Q: How can a binder cover greasy strands while also satisfying the histidines and backbone groups around them? This site on a reductase C-terminal domain-containing protein from Streptomyces sporangiiformans poses that problem for an 82-residue minibinder.

Target: MAGLPQAGDTAVVRGDPSSHSFTVVYLRDGVITGLHAVNRPRDFAAGRQLVAARAAMARGEAVSEDVPLSESMKQHQSTVERRA

Starting binder: MNDAELVRESRAVFDRAERKLVELGRLDGKDSPAYRQLAHDHDAIRGFLQHARTSELLRDVLAAVRSHERHLARQIAKVRAQ

A: Binder helices 2 and 3 meet it with both nonpolar packing and hydrogen bonds. Every structure and binding outcome here is computed, not measured.

Q: Binder A44 rests on target H36, and S67 hydrogen-bonds to the target's S18 backbone. Is A44→L + S67→P predicted to make a weaker or stronger partner?

A: Much weaker, the predictions suggest, with no reliable placement. Leucine may crowd the strand, or proline may disrupt helix 3. The starting design remains the parent, which only an improved variant replaces.

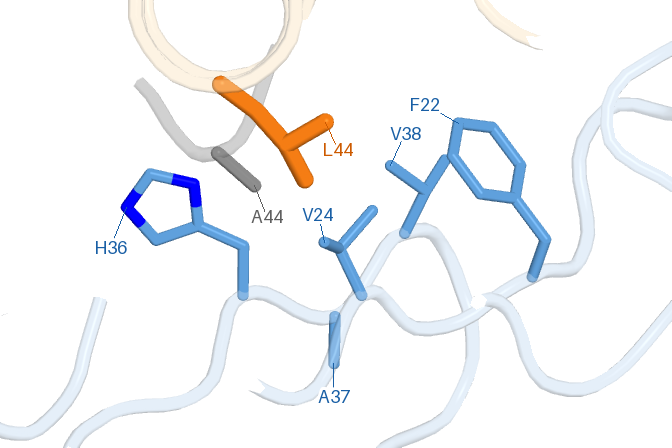
A44→L near target H36, A37 and V38, with the old side chain gray, the new one orange and target residues blue. Only one of the repeated predictions is pictured each time, with dashes for its possible hydrogen bonds; some don't hold up in repeat predictions, and the text doesn't count them.

Q: Binder D60 lies against target P17. How would D60→A change modelled engagement?

A: It strengthens predicted engagement and becomes the parent. Alanine keeps that contact, although binder H40 loses its hydrogen bond to the target's A37 backbone. Removing a charge beside the nonpolar proline ring plausibly helps.

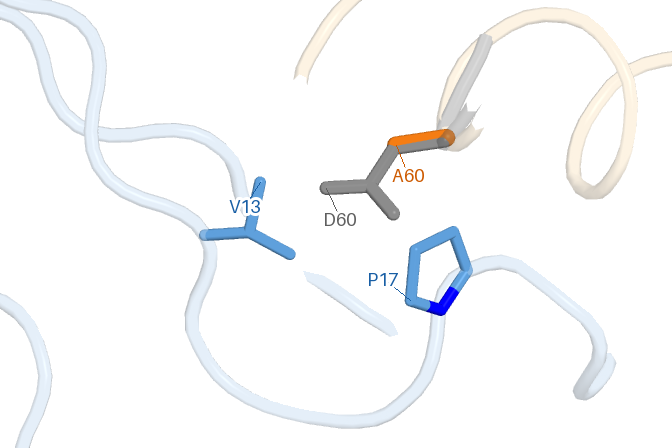
D60→A beside target V13 and P17.

Q: Binder A60 touches target P17, and A63 touches target S18. Should A60→P + A63→V be expected to hold on as well?

A: No, its predicted hold is far poorer. V63 reaches target P17 and S18, but P60 only grazes P17. Proline may distort the helix, though valine could also be responsible.

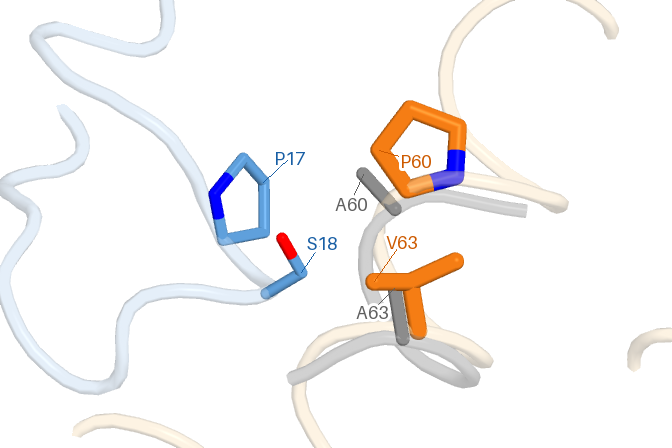
A60→P + A63→V beside target P17 and S18.

Q: The parent's S67 hydrogen-bonds to the target backbone at S18 and S19. Is S67→D predicted to bind less or more avidly?

A: Far less avidly, as modelled. Aspartate bonds instead to target H20's side chain and backbone, perhaps too little compensation for the lost bonds and a charge at the interface.

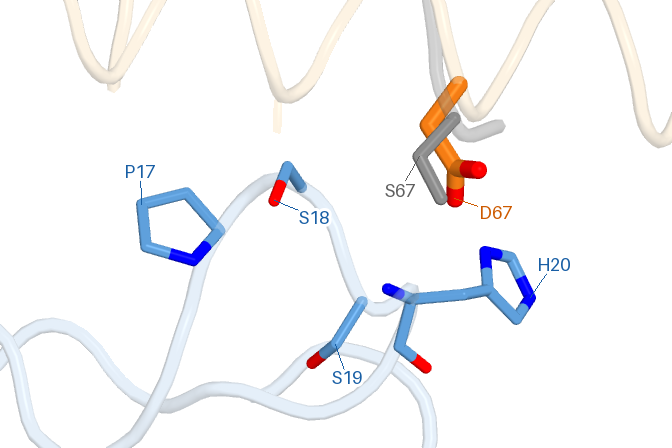
S67→D near target S18, S19 and H20.

Q: Binder H40 skims target A37 and F44, while its loop residue R53 has no lasting target contact. Is H40→I + R53→V a predicted gain of binding?

A: No, predicted binding falls. Neither new residue settles against the target. Isoleucine may lack the reach of the histidine ring, but the loop change could matter too.

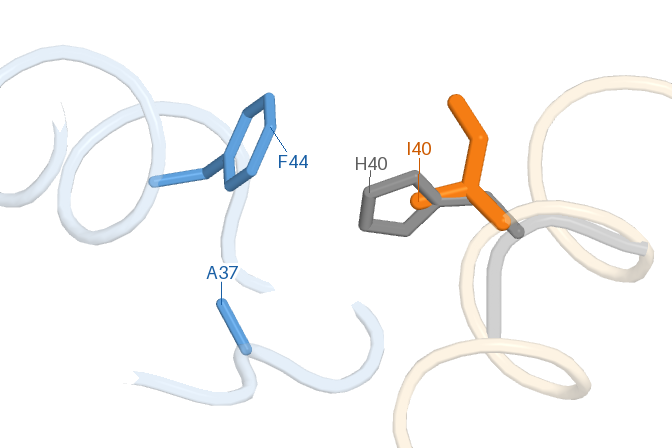
H40→I near target A37 and F44.

Q: Binder A60 sits on target P17. Is A60→M a weaker or stronger partner in the predictions?

A: Apparently neither, so the parent keeps alanine. Methionine also reaches target V13, but the added contact brings no computed benefit.

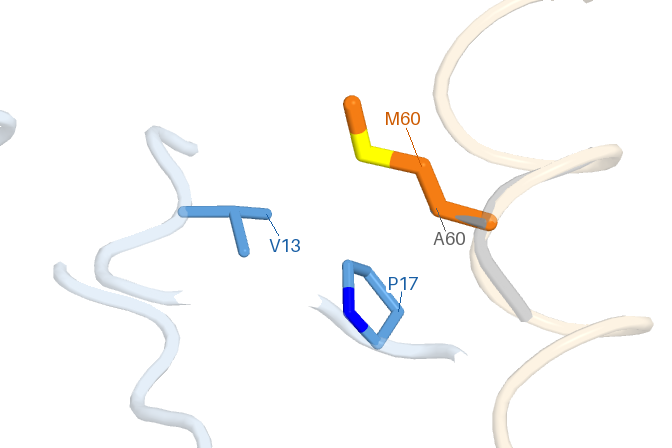
A60→M beside target V13 and P17.

Q: Binder H40 brushes target A37 and F44; H51 meets target P5 and Y26, hydrogen-bonding to the P5 backbone. How would H40→F + H51→R change computed engagement?

A: It strengthens predicted engagement, and both changes carry forward. F40 packs against target F44, while R51 lies along target M1 and Y26. Aromatic packing is a plausible contributor, though neither change is tested alone.

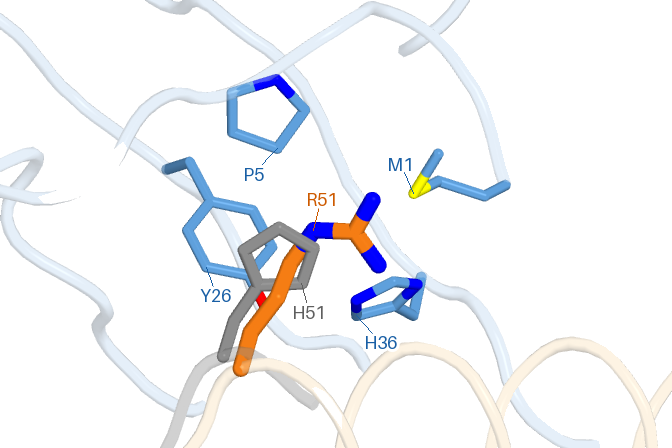
H51→R among target M1, P5 and Y26.

Q: Binder S67 bonds to the target's S18 backbone, and H68 hardly reaches target H20. Is S67→G + H68→Y expected to hold on as well as the parent?

A: Yes, and better in the predictions, making it the new parent. G67 makes little contact, but binder Y68, L38 and D41 now pack around target H20, and R70 bonds to the target's S18 backbone. Enclosing the histidine may help, with arginine taking over serine's role.

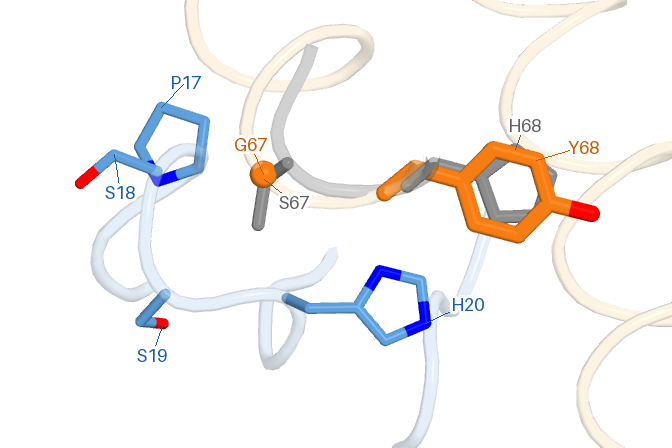
S67→G + H68→Y near target S18 and H20.

Q: Binder A44 grazes target H36, A37 and V38, while H71 leans on target H20. Would A44→P + H71→N bind less or more avidly in the model?

A: Much less avidly, by prediction. N71 still meets target H20, but F40 leaves target F44, and D41 loses packing against target H20 and N39. Proline may distort this stretch of helix 2.

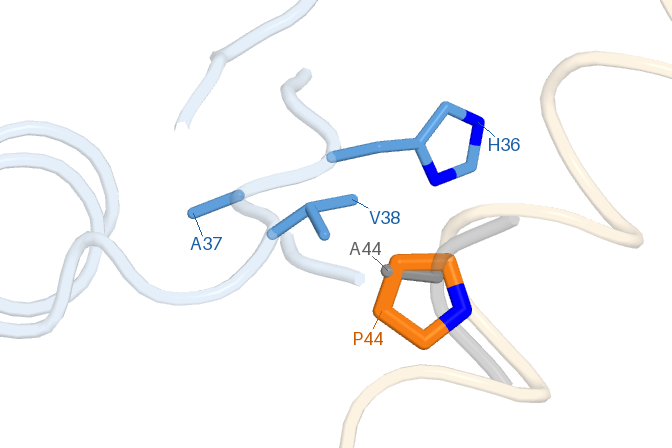
A44→P beside target H36, A37 and V38.

Q: Binder F40 contacts target F44; F48 covers target F22 and V24, its backbone bonding to target H36. Does F40→R + F48→K count as a predicted gain?

A: No, it loses predicted binding heavily, and no dependable bound arrangement emerges. Charged side chains probably suit these hydrophobic patches poorly.

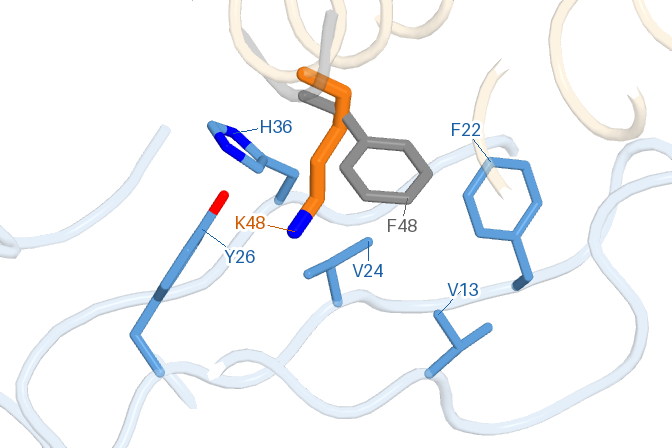
F48→K, laid onto the earlier design's pose, near target F22, V24 and H36.

Q: Binder R51 lies on target M1 and Y26, and A64 on target F22. Is R51→H + A64→V a weaker or stronger predicted partner?

A: Far weaker, it appears, and the model cannot place it confidently. Earlier parents accommodate H51, so the likelier cause is branched valine crowding target F22.

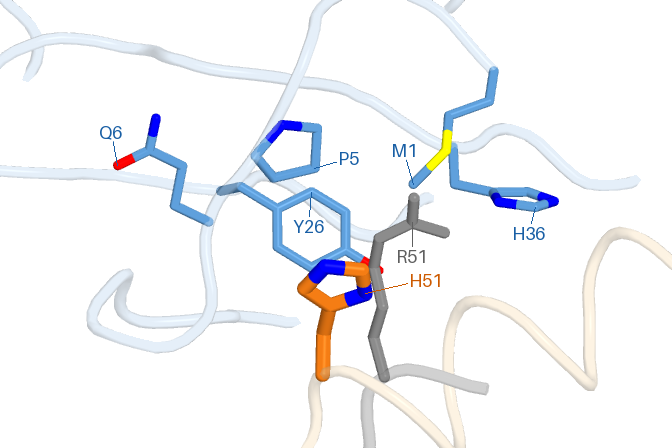
R51→H among target M1, P5 and Y26.

Q: Binder D41 hydrogen-bonds to target H20 and the N39 backbone, while A63 touches target P17 and S18. What does D41→Y + A63→V do to modelled engagement?

A: It greatly weakens predicted engagement, leaving the placement uncertain. Tyrosine probably cannot reproduce aspartate's bonds, although A63→V also appears in an earlier losing variant.

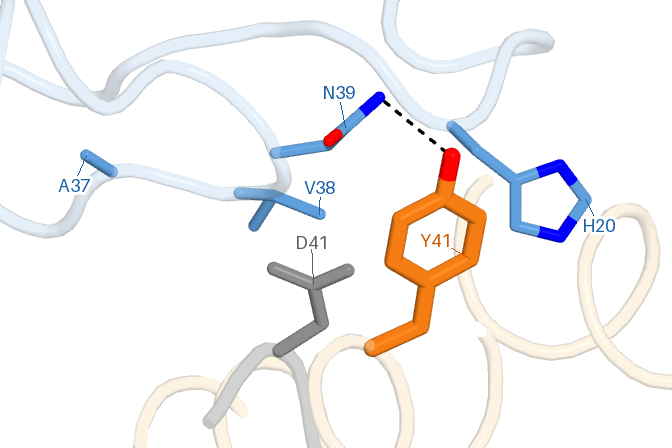
D41→Y near target H20, V38 and N39.

Q: Binder G47 lightly contacts target Y26 and H36, and L57 rests on target A11. Does G47→T + L57→F keep the parent's predicted hold?

A: No, it is predicted to hold far less well. T47 meets target H36 and F57 adds target V13 and V24, but binder L38, F40 and D41 each lose packing. Bulk here may lever the other end of the interface away.

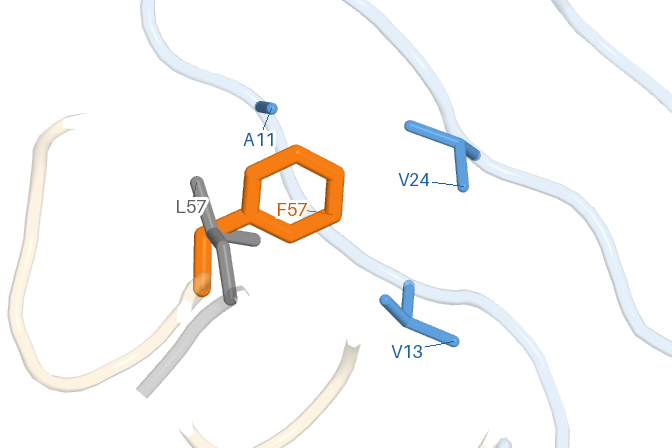
L57→F among target A11, V13 and V24.

Q: Binder A60 now only skims target V13 and P17. Is A60→N expected to bind less or more avidly?

A: About equally, as computed, so alanine stays. Asparagine settles against target P17, suggesting a fairly tolerant position.

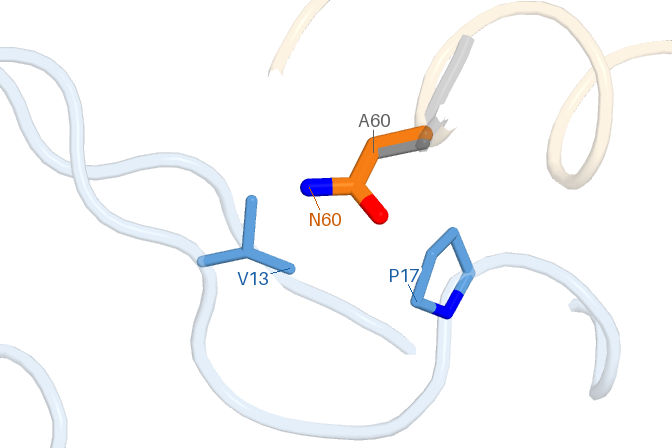
A60→N beside target V13 and P17.

Q: Binder L38 packs against target H20, while A44 brushes the target's H36–V38 strand. Is L38→Y + A44→S a predicted gain?

A: No, predicted binding is about neutral, and the parent stands. S44 touches target H36 and bonds to the A37 backbone, while Y38 largely lets go of target H20. The effects may cancel.

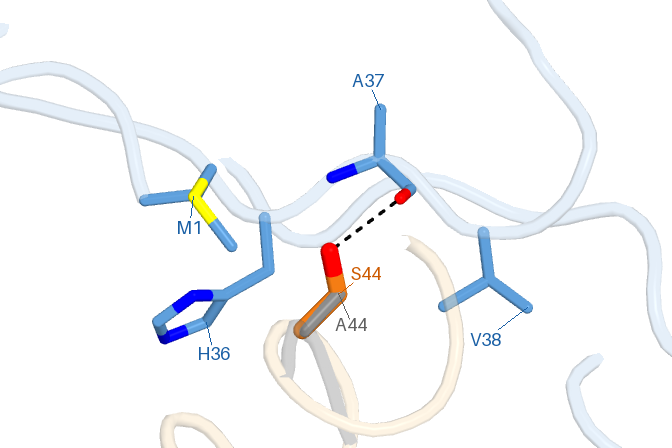
A44→S beside target H36, A37 and V38.

Q: Binder Q37 grazes target N39 and P41, and D41 bridges target H20 and N39. Is Q37→W + D41→E a weaker or stronger modelled partner?

A: Much weaker, by prediction. W37 packs against target N39 and P41, and E41 preserves the hydrogen bonds, but L38 and Y68 lose target H20. The longer acid or the bulky tryptophan may shift the fit.

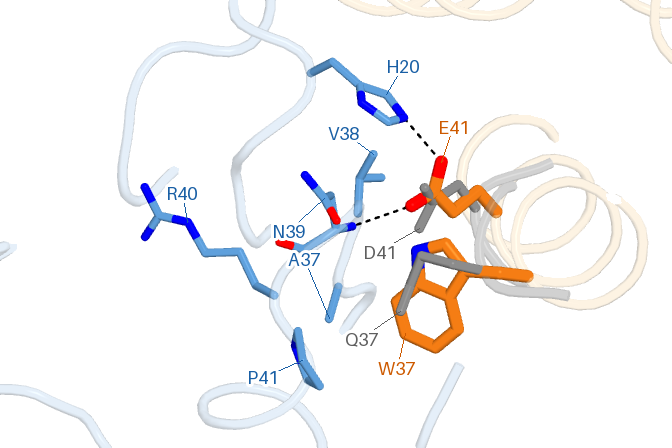
Q37→W + D41→E near target H20, N39 and P41.

Q: Which design comes out best overall?

A: The one carrying D60→A + H40→F + H51→R + S67→G + H68→Y. It is predicted to bind far better than the start, with a confidently modelled interface.

Final binder: MNDAELVRESRAVFDRAERKLVELGRLDGKDSPAYRQLAFDHDAIRGFLQRARTSELLRAVLAAVRGYERHLARQIAKVRAQ

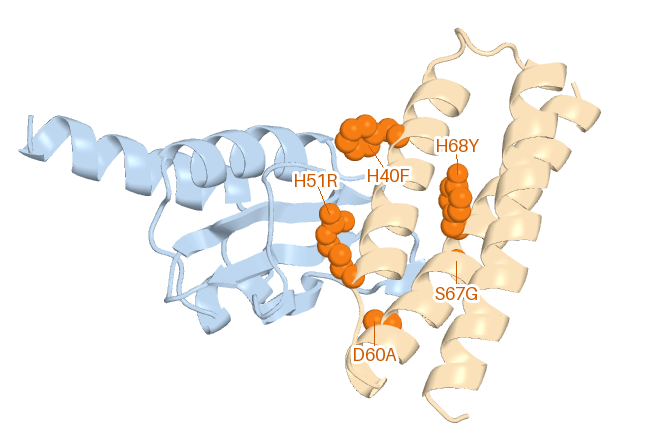
The final complex, with the target pale blue, the binder pale orange and changed side chains as orange spheres.

Q: What does this target want from a binder?

A: The predictions favor hydrophobic cover: binder F40 on target F44, I45 on target V38, F48 on target F22 and V24, and L57 on target A11. They favor binder D41 bridging target H20 and the N39 backbone, with binder L38, Y68 and H71 surrounding that histidine. Long binder arginines complete the interface, R51 along target M1 and Y26, and R70 bonding to the target's S18 backbone.

Binder position 60 does best uncharged, with alanine, methionine or asparagine, while 44, 63, 64 and 67 appear to prefer small residues. The predictions disfavor aspartate at 67 and, on the less certain evidence of paired changes, prolines in the contact helices, charges replacing the phenylalanines, and extra bulk that adds local contacts at the expense of packing around target H20.